Student: The target is the WXG100 family type VII secretion target from Nocardia, with this sequence: MSGRLESYRDLLVKASEKTGEVRDGINGVVNTFTAQADSLGTPWGNDSLGNQFANGDQGYLASKKNILEGASNMAGTFANFSQSQKDSADELERTEEANRQGFQQAAQ
The starting antibody Fv, HC (VH) and LC (VL), each numbered in order along the chain shown: VH: EVQLQQSGADLVKPGASVKLSCTASGFFLKAGLLHWVKQRPEQGLEWIGRISPLFGEAKYDPKFQGKATITTDTSSNTAYLQLSSLTSEDTAVYYCASRFAAGAGSLDYWGQGTSVTVSS VL: DIQMTQSPASLSASVGETVTITCRASGNVYDDLAWYQQKQGKSPQLLVYSASNLADGVPSRFSGSGSGTQYSLKINSLQPEDFGSYYCQHNFASQITFGGGTKLEIK

Modelled complex:
């Protein structure tokens, strides 16, 4: 199949890298949001309106927690895909090396 | 601040089991993969295995199949390493480590290590 | 499985000297190679990833190079805090494998 394809291993490695970049991007956004949100403190105050905003049912603090958990789940999903693609690429290379060595021994 | 905090030193008897812990703060373990590394006294680093906390799937170096069990509890953001049927060869410092920033294939955050001593 | 042979096993040098530590892999690891520093009684710390990229906060006197099966860590103008152990590492073949280490001692 010469001339038609890059190595399937090379393509899986490139895919793994792109998948990992997605995870890193999600993680970066989460870290930036968390740092910026934490730096603002509690701007809503302690009156009843501020308390309902922050602590009410489906308020800001509960929503923030849910969004960060969801983003972490997505980051983890991409981290696992990236690792699986890399593992597959490495297994393809291991199999090709074993076949090459077996062929060379048989040709001796 | 991103940190991996490990459990304290253990002195255990041969044949027993030990379970070490590694708790993350400043990030969710399930956002990545978590690794365990062994270092015997005056010796180098050996990779034990890794776990996907999101899916609960672990992979091990063949030398540690049957010796080590890696698990996680995502609700407490903690990973565990259990070592069974302890012998003197299990006397070592055990590290947890993770990739947090960019740098695929590398471990940029490490716990402080947990010393396990196996003696009668 | 790809083996890592790290050399030298120990190295004596003076402050201000330049040293090079090498790792040879038994097969191509495709620049998926990292270097770690471990000071006595402490956890390893990442120095270099992807063969040549410095980790955040690492002084520029450290540099990584190489490709294929041969990789090097160079430390220019040694400082007192650079003495300790150094390890290379790859994660090819679904496993992480460390080199045997290099102990860098003051001469």
């Amino acid at each position: 199949m010469s001339g038609r394809l890059e190595s399937y291993r090379d393509l899986l490695v490139k895919a793994s890298e792109k998948t990992g970049e997605v995870r890193d991007g999600i993680n970066g956004v989460v870290n930036t949001f968390t740092a910026q949100a934490d730096s603002l403190g509690t701007p809503w105050g302690n009156d009843s309106l501020g308390n309902q905003f922050a602590n009410g049912d489906q308020g800001y603090l509960a929503s923030k927690k849910n969004i960060l958990e969801g983003a972490s789940n997505m980051a983890g999903t991409f981290a696992n895909f990236s690792q699986s693609q890399k593992d597959s690429a490495d297994e393809l290379e291991r199999t090709e090396e074993a076949n090459r060595q077996g062929f060379q021994q048989a040709a001796q | 601040e991103v940190q991996l905090q490990q459990s304290g030193a253990d002195l255990v008897k041969p044949g027993a089991s030990v379970k070490l812990s590694c708790t993350a703060s400043g990030f969710f373990l399930k956002a990545g993969l978590l690794h365990w590394v062994k270092q015997r006294p005056e010796q180098g680093l050996e990779w034990i295995g890794r776990i996907s906390p999101l899916f609960g799937e672990a992979k091990y170096d063949p030398k540690f199949q049957g010796k080590a069990t890696i698990t996680t509890d995502t609700s407490s953001n903690t990973a565990y390493l259990q070592l069974s049927s302890l012998t003197s060869e299990d006397t070592a410092v055990y590290y947890c480590a993770s990739r947090f920033a960019a740098g695929a294939g590398s471990l940029d955050y490490w716990g402080q290590g947990t010393s396990v001593t196996v003696s009668s | 499985d790809i083996q890592m042979t790290q050399s030298p096993a120990s190295l004596s040098a003076s402050v201000g000297e330049t040293v090079t530590i090498t790792c040879r892999a038994s097969g191509n690891v495709y620049d998926d190679l990292a270097w770690y520093q471990q000071k006595q009684g402490k956890s390893p710390q990442l120095l270099v990833y992807s063969a040549s990229n410095l980790a955040d906060g690492v002084p520029s006197r450290f540099s990584g190079s190489g490709s294929g099966t041969q990789y090097s860590l160079k430390i220019n103008s040694l400082q007192p805090e650079d003495f300790g152990s150094y390890y290379c590492q790859h994660n090819f073949a679904s496993q992480i494998t460390f080199g045997g280490g290099t102990k860098l001692e003051i001469k």
Every structure and every binding outcome discussed here is computed, not measured. The first round makes one mutation, HC R99N, in CDR-H3. How does it fare?

Tutor: It is predicted to be neutral, so the starting design remains the incumbent. R99 forms a salt bridge with target D24, sits near the like-charged target R23, and hydrogen-bonds to R23 through its backbone. N99 keeps only the backbone bond. Perhaps losing the salt bridge is offset by removing the repulsion from R23. Two contacts elsewhere also go: the HC A31 backbone bond to R23 and the packing of LC Y30 against target E93.

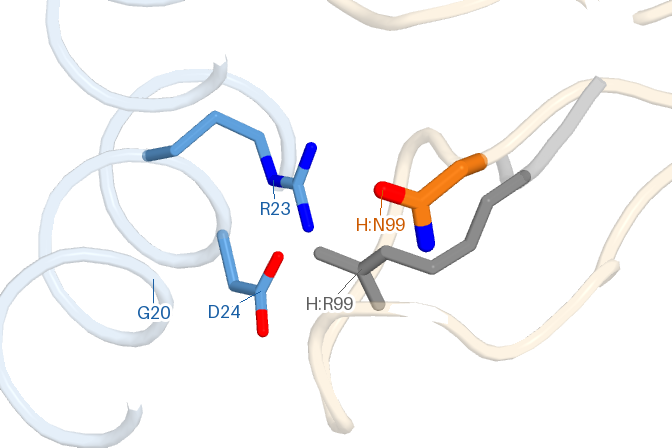
Close-up of HC R99N, with the old side chain in gray, the new one in orange and target residues G20, R23 and D24 in blue. Only one of the repeated predictions is pictured each time, with dashes for its possible hydrogen bonds; the description keeps to bonds found in a majority of the models.

Student: The next round pairs HC A101S, in CDR-H3, with LC Y30R, in CDR-L1. What happens?

Tutor: The pair outperforms the incumbent in silico and replaces it. A101 has no steady contact with the target, and S101 only grazes target R23 and D24. LC Y30 packs against target R9 and E93 and hydrogen-bonds to E93, whereas R30 is modelled close to R9, a like charge. That contact alone would not suggest a gain. The acids D90 and E93 are also nearby, so a positive charge may suit the area, but this round can't say which mutation helps.

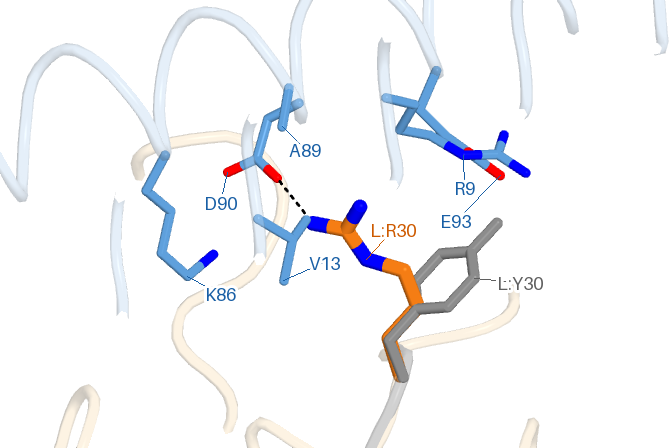
Close-up of LC Y30R, with target residues R9, V13, K86, A89, D90 and E93.

Student: Now HC L33E, in CDR-H1, together with LC F92W, in CDR-L3. Does the new incumbent hold?

Tutor: It holds, because the double mutant is inferior by the score, and by a wide margin. In the incumbent, L33 packs on target Q83, and F92 packs on target D90 and E93. For the mutant, the model settles on no reliable placement, so its new contacts can't be read. One plausible reason is that E33 puts a charge where a greasy side chain had been packing. F92W could be just as much to blame, since the two are never separated.

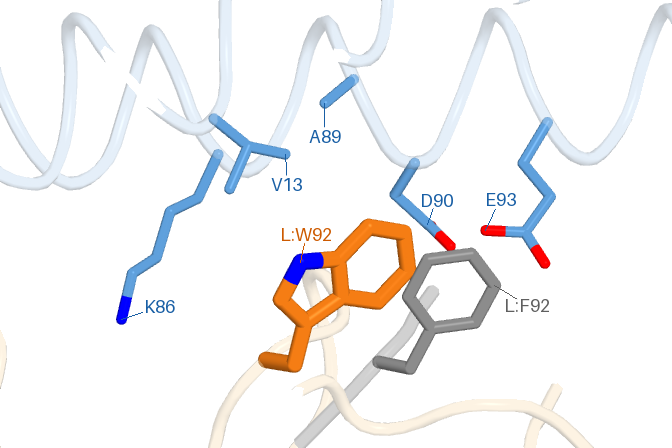
Close-up of LC F92W, with target residues V13, K86, A89, D90 and E93.

Student: What about HC F55T, in CDR-H2, with LC S94G, in CDR-L3?

Tutor: This one is predicted to be neutral, and the incumbent stays. F55 packs on target N80, while the smaller T55 has only slight contact with it. S94 hydrogen-bonds to target D87, and G94 still reaches D87 through its backbone. That preserved bond may help explain why so little changes. LC R30 also gains a salt bridge with target E6.

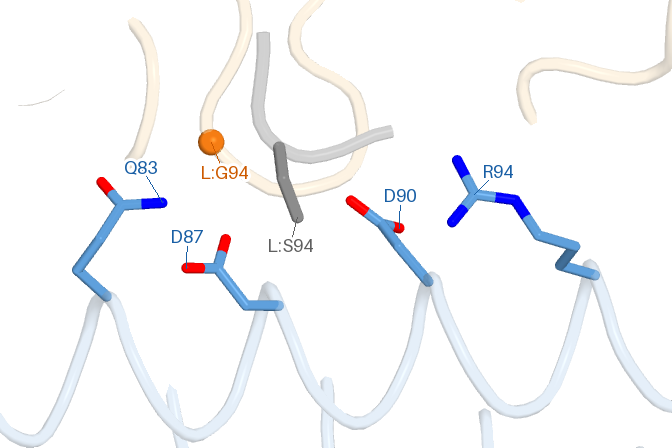
Close-up of LC S94G, with target residues Q83, D87, D90 and R94.

Student: The next round changes two HC positions, F28Q in CDR-H1 and L54G in CDR-H2. Better or worse?

Tutor: Worse: the pair is expected to be a weaker binder, and the incumbent is kept. F28 packs on target L68 and S72, but Q28 touches only S72. L54 packs on target N73 and G76, and G54 has no steady contact at all. F55 picks up packing on target T77, which evidently doesn't make up the difference. The likely cause is lost hydrophobic surface, though the round can't divide the blame between the two.

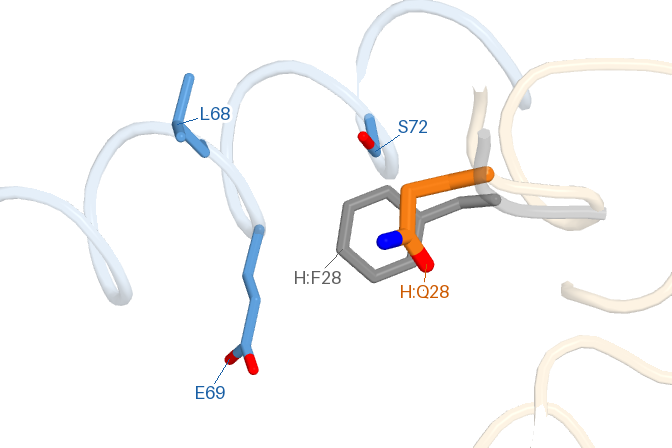
Close-up of HC F28Q, with target residues L68, E69 and S72.

Student: Back to CDR-H3, with HC R99G alone. Does it behave like R99N?

Tutor: No, it is predicted to be deleterious, and the incumbent stands. Yet the contacts at this position look the same as for R99N: the salt bridge with target D24 disappears and the backbone bond to target R23 survives. Losing the salt bridge therefore can't be the full explanation. Glycine has no side chain and makes a loop more flexible, which may be what costs it here. The two mutations were also tried in different incumbents, so the comparison is not exact.

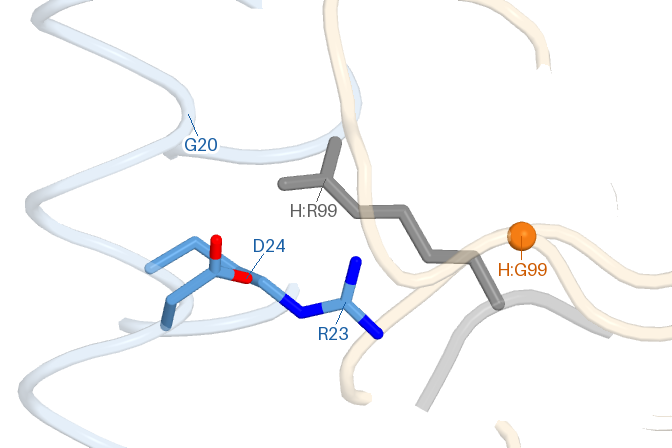
Close-up of HC R99G, with target residues G20, R23 and D24.

Student: LC D32E, in CDR-L1, adds just one carbon to the side chain. Does that matter?

Tutor: Apparently not: it is predicted to be neutral, and the incumbent stays in place. D32 makes a salt bridge with target K86 and packs against it. E32 keeps the salt bridge but not the packing. Since the negative charge is retained, a small effect is reasonable. Nearby, HC F55 gains packing on target T77, while LC F92 trades target D90 for target R9.

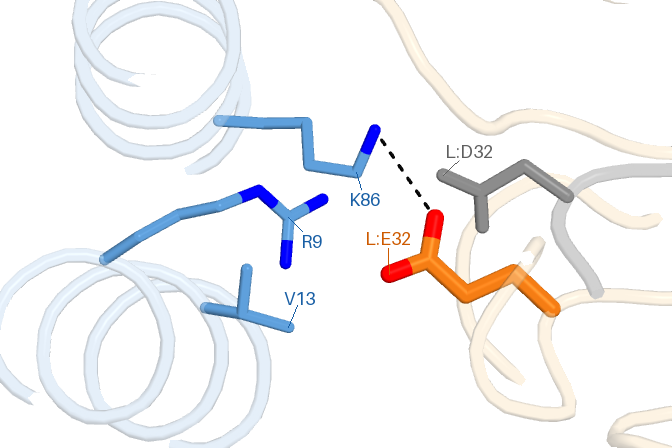
Close-up of LC D32E, with target residues R9, V13 and K86.

Student: This round has HC F28H, in CDR-H1, and LC S94N, in CDR-L3. How does the pair do?

Tutor: It underperforms the incumbent in silico and is not carried forward. H28 still packs on target S72 but loses target L68, perhaps because histidine is more polar than phenylalanine. N94 packs on target D87 where S94 hydrogen-bonds to it. The backbone bond from HC F100 to target R23 is lost too. With three changes at once, no single one can be held responsible.

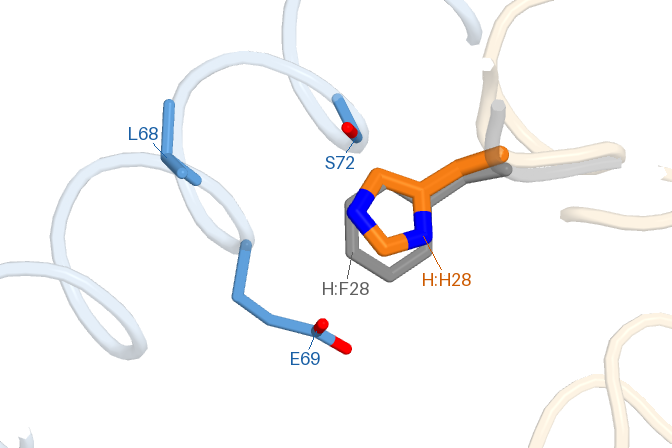
Close-up of HC F28H, with target residues L68, E69 and S72.

Student: Next come HC L33P, in CDR-H1, and HC R99K, in CDR-H3. Does lysine do the job of arginine?

Tutor: The combination is predicted to be deleterious, so the incumbent remains, but lysine can't be judged on its own here. K99 keeps the backbone bond to target R23 and gains a hydrogen bond to target Q83, yet has no salt bridge with target D24. P33 loses the packing on Q83. HC R50 also lets go of Q83 and of its salt bridge with target D87, and LC F92 no longer packs on target E93. Proline's rigidity may disturb the loop, which would fit such widespread losses.

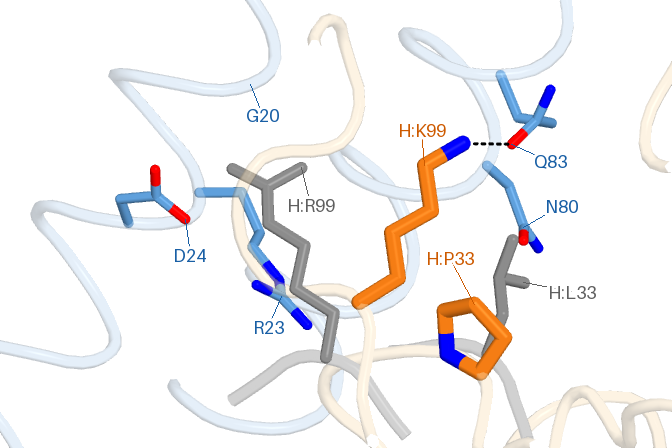
Close-up of HC R99K and HC L33P, with target residues G20, R23, D24, N80 and Q83.

Student: HC F55N, in CDR-H2, is tried alone. What does it do?

Tutor: Little: it is predicted to be neutral, and the incumbent is unchanged. F55 packs on target N80, and N55 merely brushes it. As with F55T, a smaller polar side chain is tolerated, which suggests that this aromatic ring contributes little to the predicted binding.

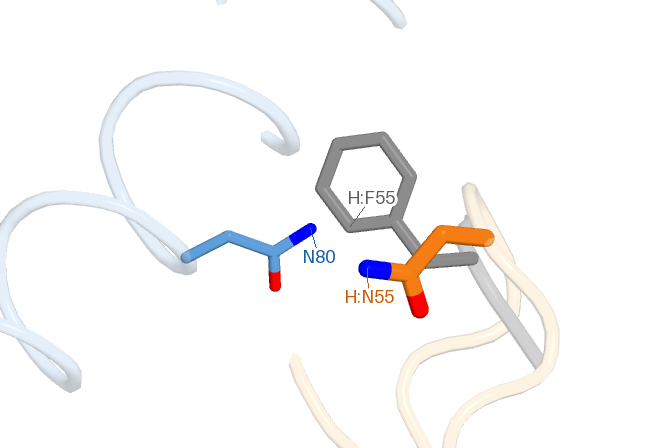
Close-up of HC F55N, with target residue N80.

Student: Then HC F28G, in CDR-H1, with HC F55Y, in CDR-H2?

Tutor: The pair is inferior by the score, and the incumbent survives. G28 loses the packing on target L68 and has only a faint contact with target S72. Y55 still packs on target N80, as F55 does, and HC F100 gains packing on target N27. The lost contacts are at position 28, so the missing aromatic ring is the likelier cause, but F55Y is not tested separately.

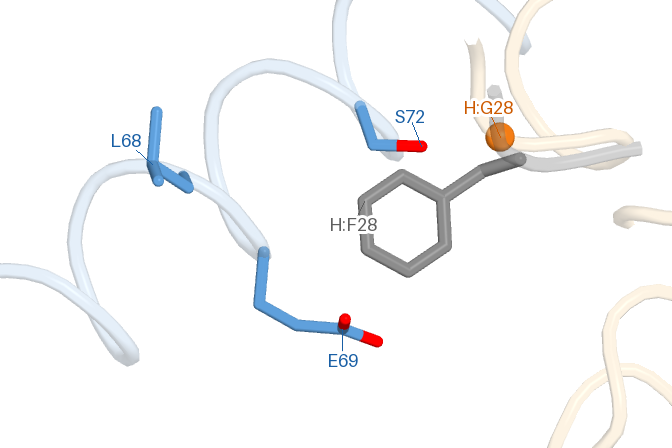
Close-up of HC F28G, with target residues L68, E69 and S72.

Student: LC R30I revisits CDR-L1, on its own. Does removing the charge near target R9 help?

Tutor: On the contrary, it is expected to be a much weaker binder, and the incumbent keeps its arginine. I30 packs on R9, so the like-charge contact is gone, yet the outcome is poor. Isoleucine can't offer a positive charge to the acids nearby, D90 and E93, which may matter more. HC R50 also loses its packing on target Q83 and its salt bridge with target D87, a change the mutation itself doesn't obviously explain.

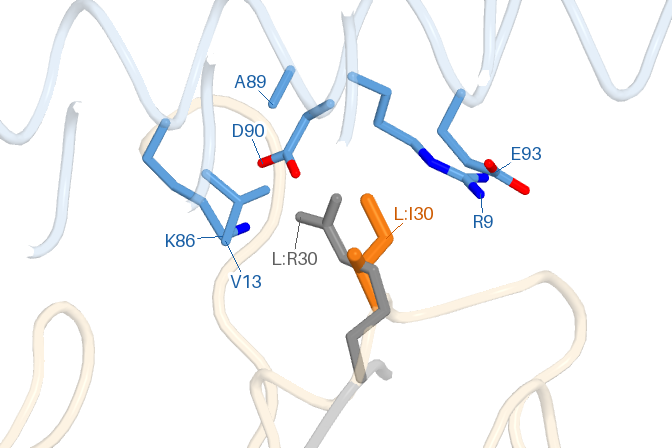
Close-up of LC R30I, with target residues R9, V13, K86, A89, D90 and E93.

Student: Now HC G32N, in CDR-H1, with LC A93P, in CDR-L3?

Tutor: Together they are predicted to be neutral, and the incumbent stays. G32 lightly touches target R23, G76 and A79, and N32 adds a hydrogen bond to R23. A93 makes backbone hydrogen bonds to target D90 and R94, which P93 replaces with glancing contact. LC S94 gains a hydrogen bond to D90. Gains and losses may simply cancel.

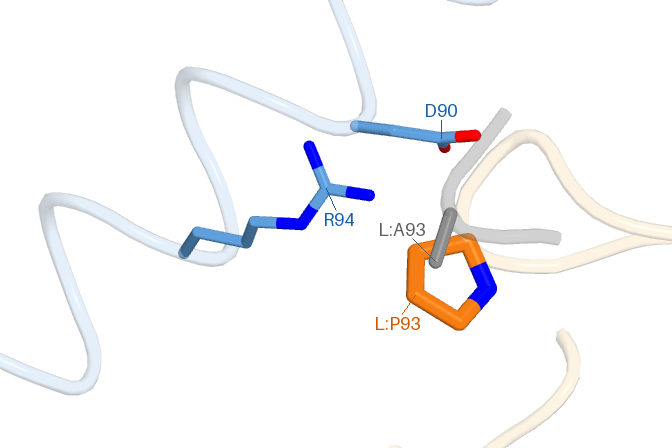
Close-up of LC A93P, with target residues D90 and R94.

Student: HC A104M, in CDR-H3, is a single mutation. What is its outcome?

Tutor: It is superior by the score and becomes the new incumbent. A104 has no steady contact with the target, while M104 packs on target S82 and K86. Methionine is long and hydrophobic, so it can probably cover surface that alanine is too short to reach. As the only mutation in the round, it gets the credit for the predicted gain.

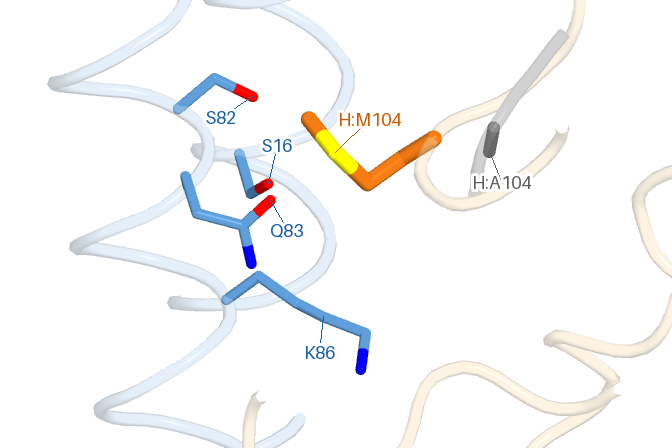
Close-up of HC A104M, with target residues S16, S82, Q83 and K86.

Student: On that design, HC L33F, in CDR-H1, is joined by HC F100I, in CDR-H3. Does the pair hold up?

Tutor: Yes, it is predicted to be beneficial and takes over as the incumbent. L33 packs on target Q83 alone, while the larger F33 packs on target A79, N80 and Q83. F100 gives up its packing on target N31, but I100 keeps the backbone bond to target R23. HC F28 adds target V30, HC L54 adds target T77, and LC R30 now packs on target R9. The wider reach of F33 is a likely contributor, though F100I may share the credit.

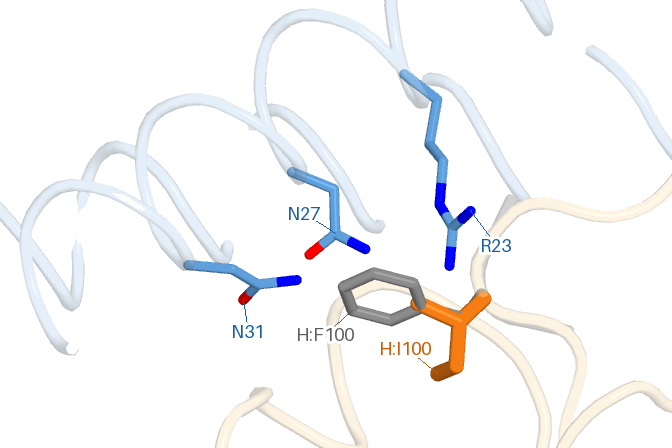
Close-up of HC F100I, with target residues R23, N27 and N31.

Student: And HC I100N, in CDR-H3, with LC N91G, in CDR-L3?

Tutor: That pair is expected to be a weaker binder, so the incumbent holds. The whole binder is modelled in a different pose, which makes contact-by-contact comparison unreliable. I100's backbone bond to target R23 is gone, with N100 only skimming target D90. N91 has slight contact with target K86, and G91 has none that lasts. Swapping a greasy side chain for a polar one may play a part, but the contacts don't settle it.

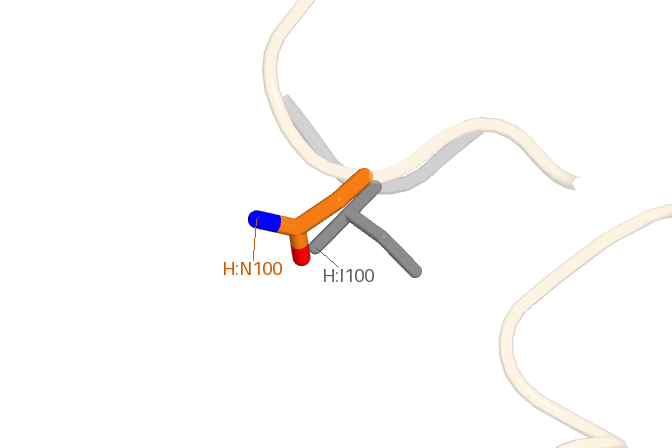
Close-up of HC I100N, with the old binder laid onto the new pose and no target residue close enough to be drawn.

Student: Which design is the overall best, then?

Tutor: It is the incumbent carrying HC L33F, F100I, A101S and A104M plus LC Y30R. It is predicted to be far superior to the starting design, with moderate confidence in its modelled interface.
Final design, HC and LC: VH: EVQLQQSGADLVKPGASVKLSCTASGFFLKAGFLHWVKQRPEQGLEWIGRISPLFGEAKYDPKFQGKATITTDTSSNTAYLQLSSLTSEDTAVYYCASRISAGMGSLDYWGQGTSVTVSS VL: DIQMTQSPASLSASVGETVTITCRASGNVRDDLAWYQQKQGKSPQLLVYSASNLADGVPSRFSGSGSGTQYSLKINSLQPEDFGSYYCQHNFASQITFGGGTKLEIK

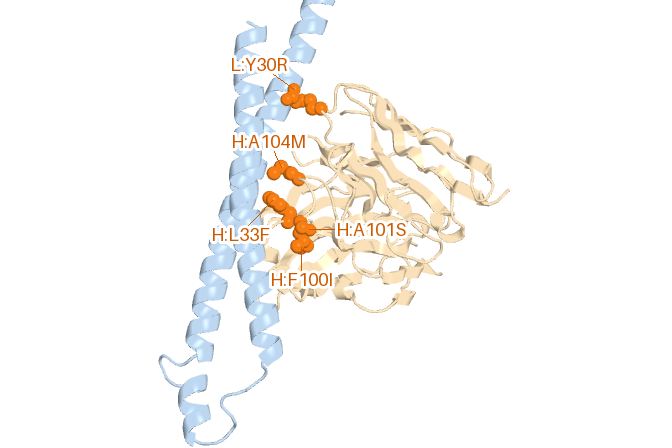
The whole final complex, with the target in pale blue, the binder in pale orange and the side chains that differ from the start as orange spheres.

Student: So what does this target want from a binder?

Tutor: The predictions favor hydrophobic side chains from the HC against the target's helices. Position 28 does best as phenylalanine, near target L68 and S72: glutamine, histidine and glycine all do worse, though each comes with a second mutation. Position 54 favors leucine over glycine, with the same caveat. At position 33, a large hydrophobic side chain looks best, and glutamate and proline are best avoided, but every test there is paired. Methionine at 104 has the clearest support, since it wins alone by covering target S82 and K86.

Charge matters on the LC. Arginine at position 30 is strongly favored over isoleucine, near target D10, D90 and E93, while its advantage over tyrosine is shared with A101S. Position 32 wants an acid for target K86, and aspartate and glutamate serve equally well.

Other positions call for more caution. At HC 99, asparagine is tolerated but glycine is not, so avoid glycine there and don't credit the salt bridge with target D24 too heavily. HC 55 accepts asparagine, and apparently threonine. At HC 100, isoleucine is part of a winning pair and asparagine part of a losing one, so a hydrophobic side chain is the safer choice.